A minibinder for an AraC/XylS-type helix-turn-helix protein

A tryptophan on the target's N-terminal loop marks one edge of this site, beside a helical surface where methionines and a tyrosine lie among acidic side chains. The target is an HTH araC/xylS-type domain-containing protein from an Acidobacteriota bacterium, possibly just one domain of it, and the binder has 63 residues. All structures and outcomes here are computational predictions, untested by experiment.

Target sequence: MLWSSRPINTKAFDYYPSLRKVREHFEISYAEPLSLAAAAAIASLEAKHFSKVFRKKVGIGFKEWMDVVRIGKAMDAIQAEYQSLSDIAFAVGFQDLRTFQRAFKEHAHMRPREYRREIMIHLDNPQVV

Starting binder: MDMVEYLKEFDEFLKSASIEELAEIIEALEEKIESGRFDPAMNRIYELFLRRAQKEFEKRKAQ

The binder meets the target mainly through helices 1 and 3. From helix 1, Met3 lies against target Trp3, His109 and Met110. From helix 3, Ile45 and Leu48 contact target Tyr115 and its neighbors, while Arg44 and Arg52 form salt bridges with target Asp76 and Glu118, respectively. Each variant is made from, and compared with, the best design so far, called the template.

Changing phenylalanine 38 to tyrosine, alanine 41 to proline and lysine 55 to arginine is predicted to boost binding greatly. Ala41 touches target Met75 and His107, whereas Pro41 nestles among Val68, Ile71, Gly72 and His107. Proline suits the first turn of a helix, and its ring may fill this patch better. Binder Arg55 adds a hydrogen bond to the backbone of target His122, while position 38 has no steady contact either way. The credit cannot be divided, and all three mutations enter the template.

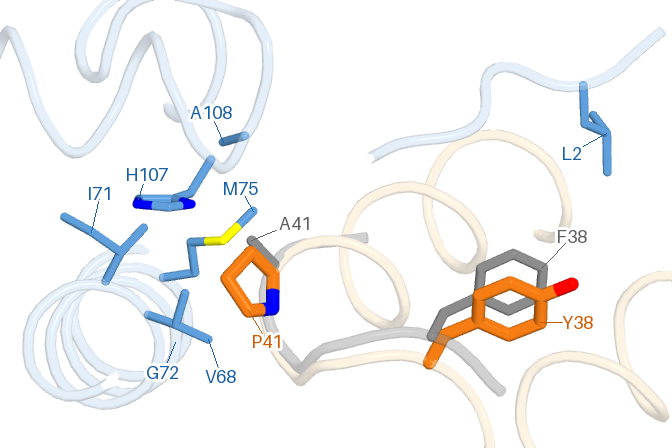
Alanine 41 to proline and phenylalanine 38 to tyrosine near target Val68, Ile71, Gly72 and His107, with old side chains gray, new ones orange and target residues blue. Each close-up shows one of several predicted models, with close polar atoms joined by dashes; some don't hold up in repeat predictions, and the text doesn't count them.

Arginine 44 to tyrosine with phenylalanine 49 to tyrosine is predicted to be very harmful. Binder Tyr44 keeps the contact with target Met75 and reaches Gln79, but offers Asp76 only a neutral hydrogen bond. Binder Tyr49 adds target Trp3 to its contact with Leu2. The lost salt bridge is a plausible cost, though either mutation could be responsible.

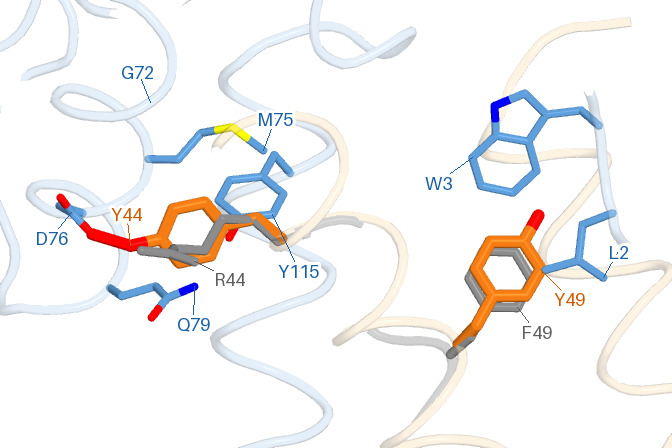
Arginine 44 to tyrosine and phenylalanine 49 to tyrosine, with target Leu2, Trp3, Met75 and Asp76.

Arginine 44 to glutamine, paired with arginine 51 to isoleucine, is predicted to diminish binding sharply. The binder can no longer be placed reliably, so its new contacts are unknown. Binder Arg51 only grazes the target in the template, which directs suspicion toward position 44 and the charge it supplies to target Asp76.

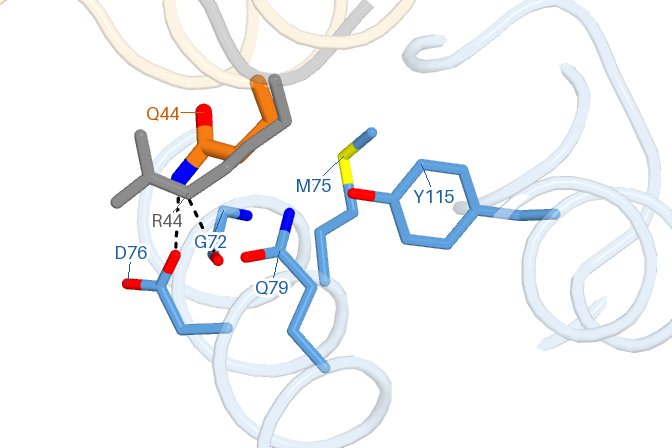
Arginine 44 to glutamine beside target Met75, Asp76 and Gln79.

Proline 40 to alanine and arginine 52 to leucine together are predicted to be helpful. Position 40 hardly meets the target in either form. Binder Leu52 still rests against target His122 but gives up the arginine's hydrogen bond to it and the salt bridge with Glu118. Those polar links appear dispensable here, although the contacts do not explain the gain. Both mutations are carried forward.

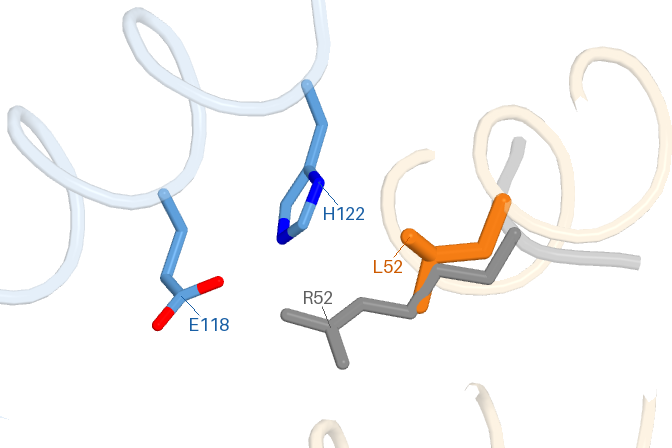
Arginine 52 to leucine beside target Glu118 and His122.

For isoleucine 45 to glutamine, tyrosine 46 to histidine and arginine 51 to tyrosine, the predicted effect is very harmful, and no dependable pose emerges. In the template, Ile45 covers target Met75, Ala108, Met110 and Tyr115, while Tyr46 and Arg51 touch Met1 and Leu123, respectively. Burying a polar amide in the isoleucine's hydrophobic patch is a likely penalty, though it is not tested alone.

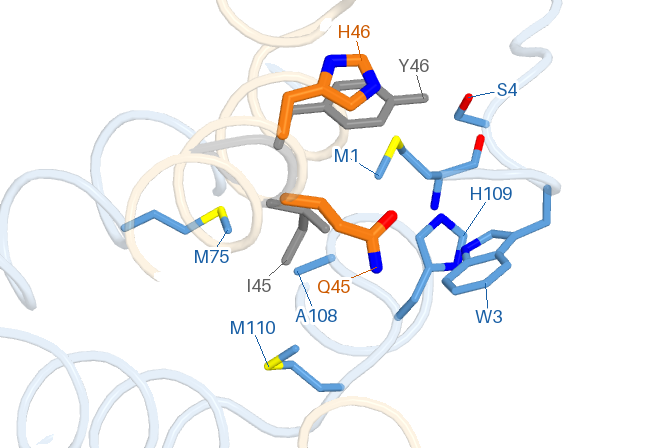
Isoleucine 45 to glutamine and tyrosine 46 to histidine, overlaid on the template pose near target Met1, Met75, Ala108 and Met110.

Valine 4 to arginine plus tyrosine 6 to leucine is predicted to diminish binding. Binder Arg4 gains a salt bridge with target Glu114, but loses the valine's contact with Met110 and approaches the like-charged Arg117. Binder Leu6 keeps target Trp3 and loses Leu2. Repulsion and reduced packing may together outweigh the new ion pair.

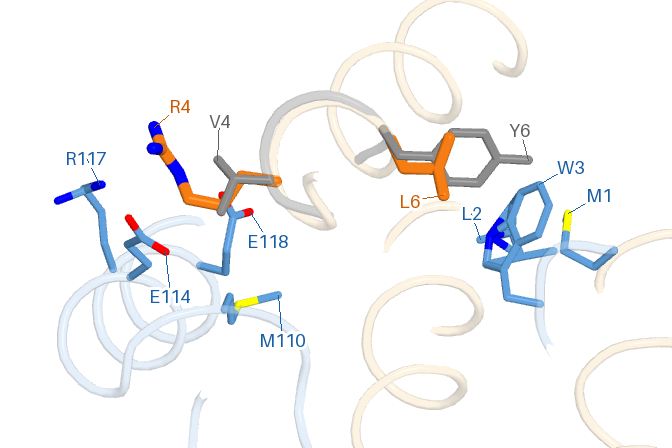
Valine 4 to arginine and tyrosine 6 to leucine, with target Leu2, Trp3, Glu114 and Arg117.

On its own, leucine 48 to phenylalanine is predicted to be harmful. The leucine fits against target Tyr115, Glu118 and Ile119, whereas the ring leaves Tyr115 and extends toward His122 and Leu123. Binder Pro41 and Ile45 also lose target Gly72 and Ala108, respectively, suggesting that the extra bulk unseats helix 3.

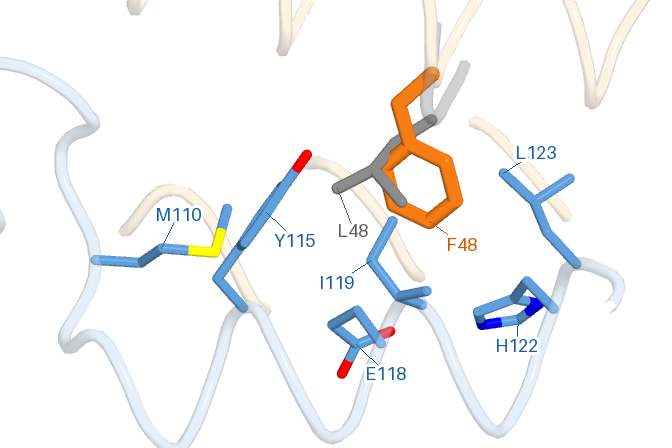
Leucine 48 to phenylalanine among target Tyr115, Glu118, Ile119 and His122.

Combining leucine 7 to tyrosine with arginine 37 to tyrosine is predicted to diminish binding severely. Binder Tyr7 retains the leucine's contact with target Glu118 and adds a hydrogen bond to His122, while loop position 37 only brushes the target near Ile8. These contacts leave the decline unexplained.

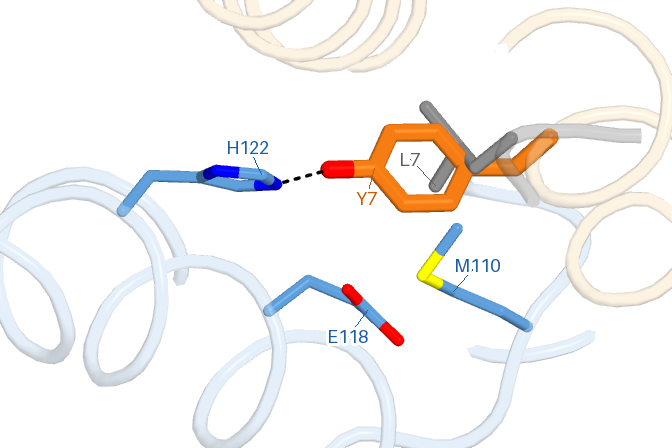
Leucine 7 to tyrosine beside target Met110, Glu118 and His122.

Methionine 3 to phenylalanine, leucine 7 to phenylalanine and arginine 44 to methionine are jointly predicted to be very harmful, leaving the binder's position uncertain. A rigid ring may not fit where the flexible binder Met3 lies against target Trp3, His109 and Met110. The variant also enlarges the side chain facing target Glu118 and removes the charge facing Asp76, so several causes are possible.

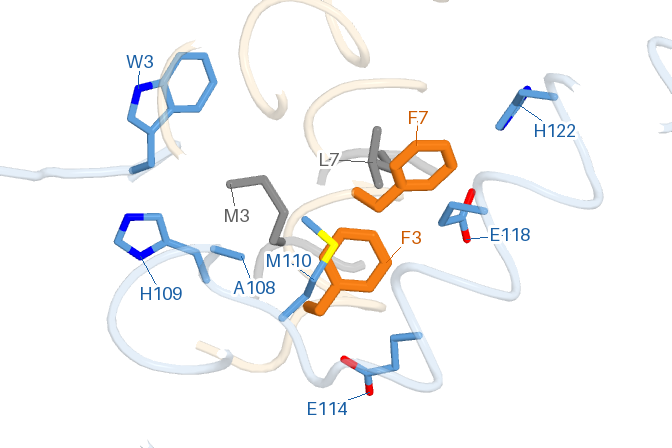
Methionine 3 to phenylalanine and leucine 7 to phenylalanine near target Trp3, His109, Met110 and Glu118.

With tyrosine 6 to glutamate and arginine 44 to lysine, the prediction is diminished binding. Binder Lys44 preserves both the contact with target Met75 and the salt bridge to Asp76, while Glu6 keeps target Leu2 but loses Trp3. The decline is milder than in variants that neutralize position 44, consistent with a role for its charge, and may partly reflect the missing aromatic ring at position 6.

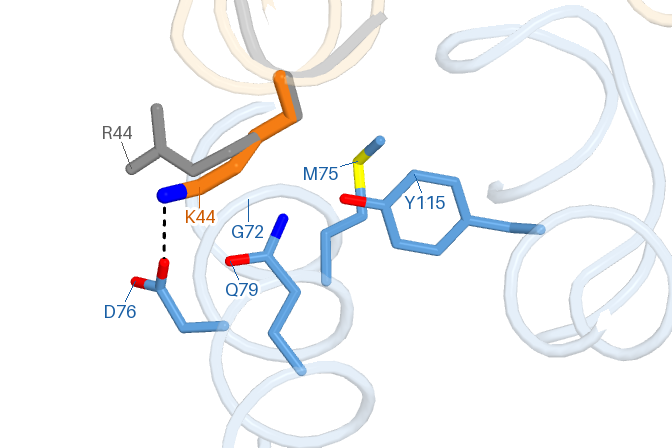
Arginine 44 to lysine beside target Met75 and Asp76.

Tyrosine 38 to proline with leucine 48 to alanine is predicted to diminish binding greatly, and the model settles on no clear complex. Alanine is probably too short to cover target Tyr115 and Ile119 as the leucine does. Binder Tyr38 only skims target Thr10, but a proline there could reshape the loop leading into helix 3.

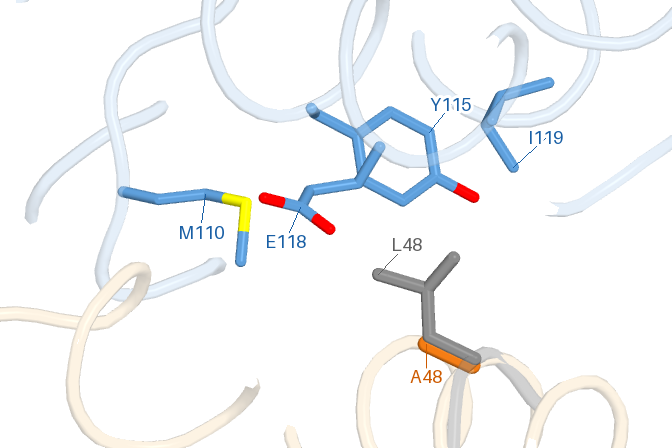
Leucine 48 to alanine, overlaid on the template pose near target Tyr115, Glu118 and Ile119.

Introducing leucine 48 to valine alongside arginine 51 to tyrosine is predicted to be highly harmful. Binder Val48 scarcely reaches target Tyr115 and Ile119, and position 51 switches from target Leu123 to His122. Valine is shorter than leucine and less suited to a helix, so hydrophobicity alone may not suffice at position 48.

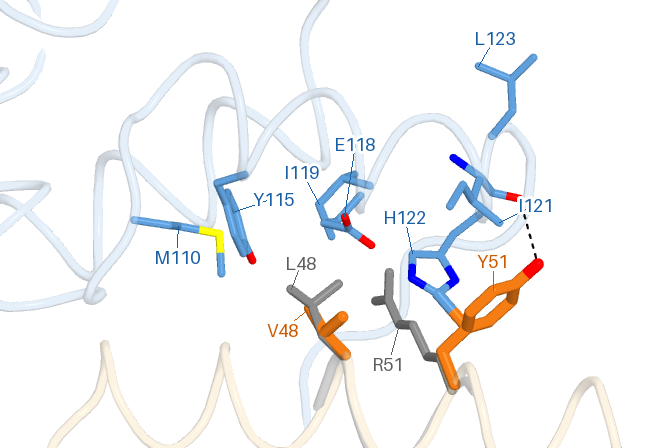
Leucine 48 to valine and arginine 51 to tyrosine, with target Tyr115, Ile119, His122 and Leu123.

Leucine 29 to phenylalanine and leucine 48 to tryptophan are predicted to diminish binding by a wide margin. Position 29, in helix 2, loses a faint contact with target Met1. Binder Trp48 keeps the leucine's partners and adds target Met110 and Leu123, but Ile45 loses target Tyr115 and Pro41 loses Gly72. The large ring seems to gain contacts at its neighbors' expense.

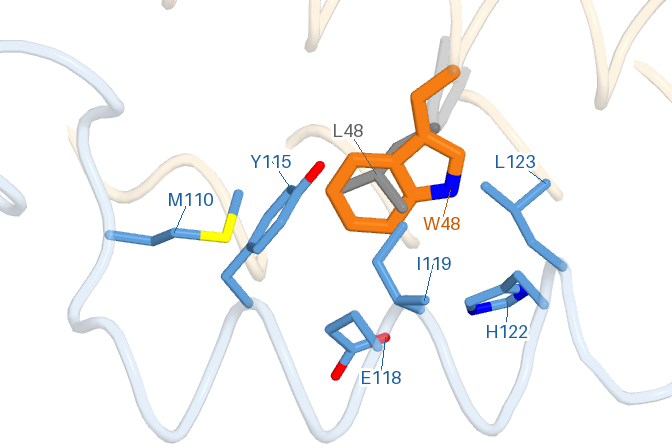
Leucine 48 to tryptophan among target Met110, Tyr115, Ile119 and Leu123.

The combination of proline 41 to isoleucine, leucine 48 to phenylalanine and arginine 55 to threonine is predicted to be very harmful. Binder Ile41 trades target Gly72 for Met75 and Ala108, Phe48 again leaves target Tyr115, and Thr55 loses the arginine's hydrogen bond to target His122. The decline exceeds that of Phe48 alone, suggesting a further cost at position 41, position 55 or both.

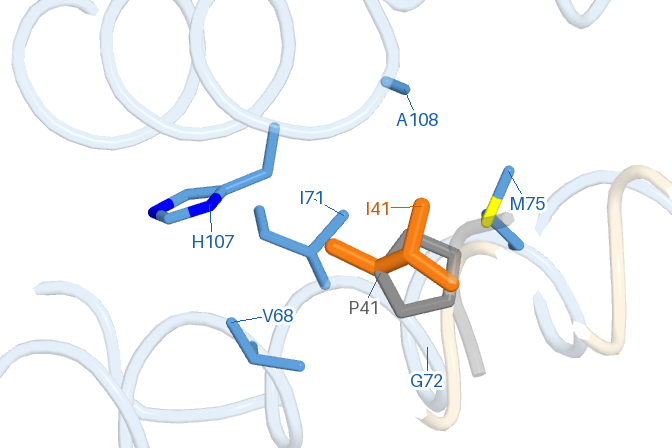
Proline 41 to isoleucine among target Val68, Ile71, Met75 and His107.

Leucine 48 to arginine, as a single mutation, is predicted to diminish binding drastically, with no trustworthy pose. Although the acidic target Glu118 is close, this position also faces Tyr115 and Ile119, where a long, charged side chain is probably hard to accommodate.

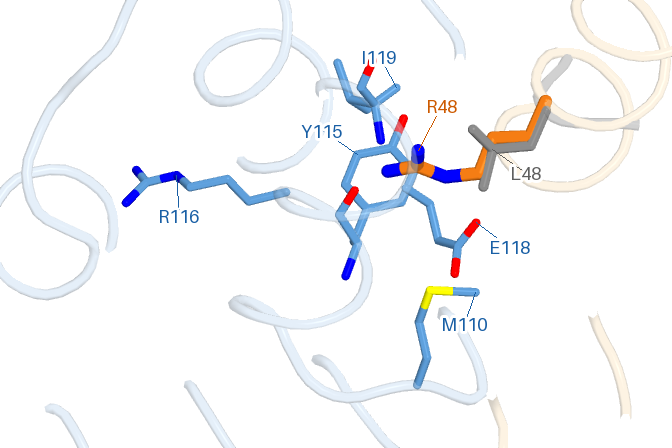
Leucine 48 to arginine, overlaid on the template pose near target Tyr115, Glu118 and Ile119.

Tyrosine 46 to tryptophan with leucine 52 to proline is predicted to be harmless, though no improvement. Binder Trp46 leaves target Met1 and lightly touches Trp3, while Pro52 keeps the contact with target His122. These positions seem permissive, even though proline usually strains a helix. The template stays unchanged.

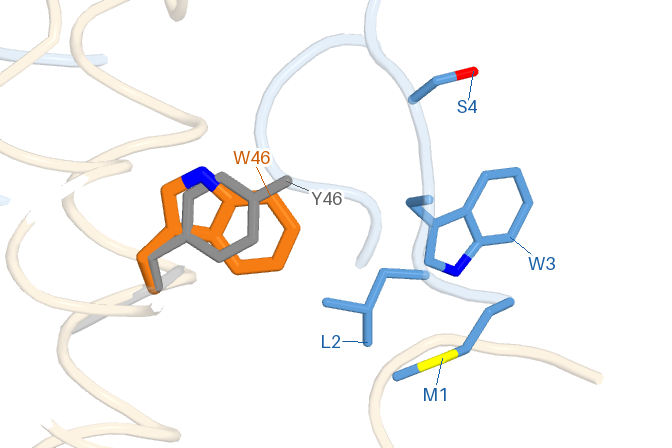
Tyrosine 46 to tryptophan beside target Met1, Leu2 and Trp3.

When leucine 7 to tyrosine accompanies tyrosine 46 to methionine, binding is predicted to diminish steeply. Binder Tyr7 again spans target Glu118 and His122, and position 46 moves from target Met1 to Trp3. Tyr7 now appears in two much poorer variants with different partners, which implicates it, although the contacts show no clear reason.

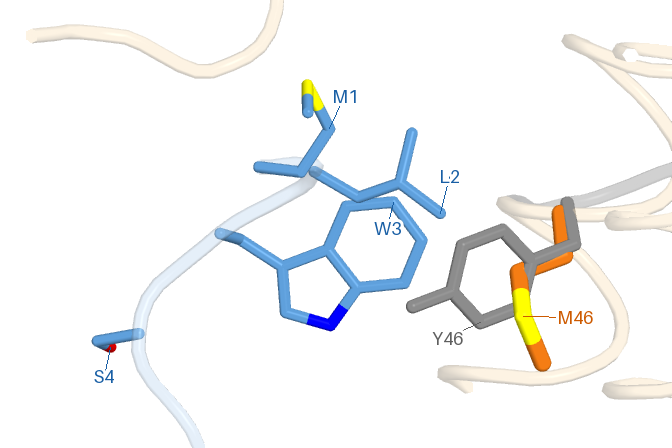
Tyrosine 46 to methionine beside target Met1, Leu2 and Trp3.

Tyrosine 46 to aspartate plus leucine 48 to alanine is predicted to be severely harmful. Binder Asp46 finds no steady partner, and Ala48 touches only target Leu123. The whole binder shifts, breaking the hydrogen bond from its Gly36 backbone to target Thr10. Losing two substantial side chains probably leaves helix 3 poorly anchored.

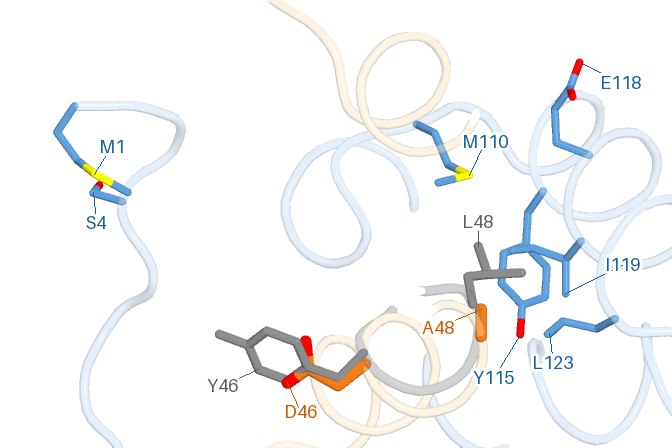
Tyrosine 46 to aspartate and leucine 48 to alanine, with target Met1, Tyr115, Ile119 and Leu123.

Aspartate 11 to arginine, made alone, is predicted to boost binding. The aspartate has no steady target contact, whereas Arg11 reaches from helix 1 to form a salt bridge with target Glu118 and lie against His122. Reversing the charge plausibly helps by giving that glutamate the partner it lost with binder Arg52, while leaving Leu48 in place. The mutation joins the template.

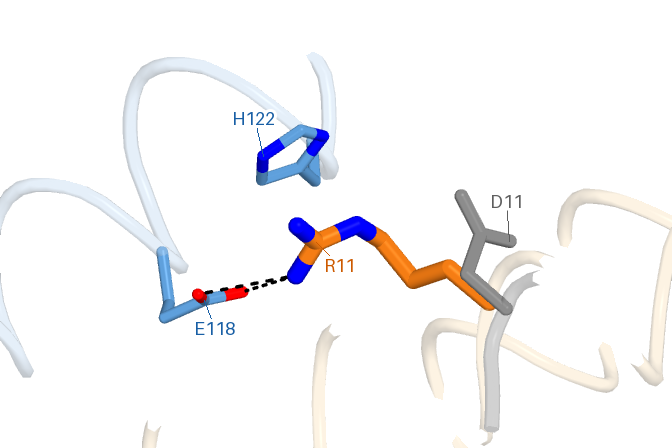
Aspartate 11 to arginine beside target Glu118 and His122.

This is the best design overall, with a confidently modelled interface and much stronger predicted binding than the start. It carries Arg11, Tyr38, Ala40, Pro41, Leu52 and Arg55.

Final binder: MDMVEYLKEFREFLKSASIEELAEIIEALEEKIESGRYDAPMNRIYELFLRLAQREFEKRKAQ

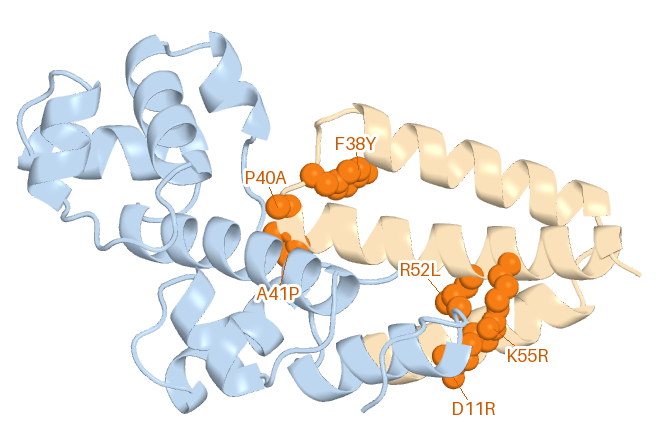
The whole final complex, with the target pale blue, the binder pale orange and side chains that differ from the start as orange spheres.

For this target, the predictions favor a closely fitted hydrophobic face on binder helix 3. Leu48 against target Tyr115 has the clearest support, since every smaller, larger or charged replacement tried belongs to a poorer variant. On evidence from combined mutations, they also favor Ile45 over target Met75 and Tyr115, and Pro41 against target Val68, Ile71 and Gly72. Binder Met3 and Tyr6 cover target Trp3, and position 7 does best as leucine.

Around that face, the predictions favor positive charge, with binder Arg44 at target Asp76, Arg11 at Glu118, and Arg55 at Asp124 and the His122 backbone. Only Arg11 is shown to help in isolation. Binder positions 46 and 52 appear to allow some freedom. The changes to avoid are resizing or charging position 48, making position 45 polar, neutralizing position 44, placing an aromatic ring at position 7 and bringing a positive charge close to target Arg117.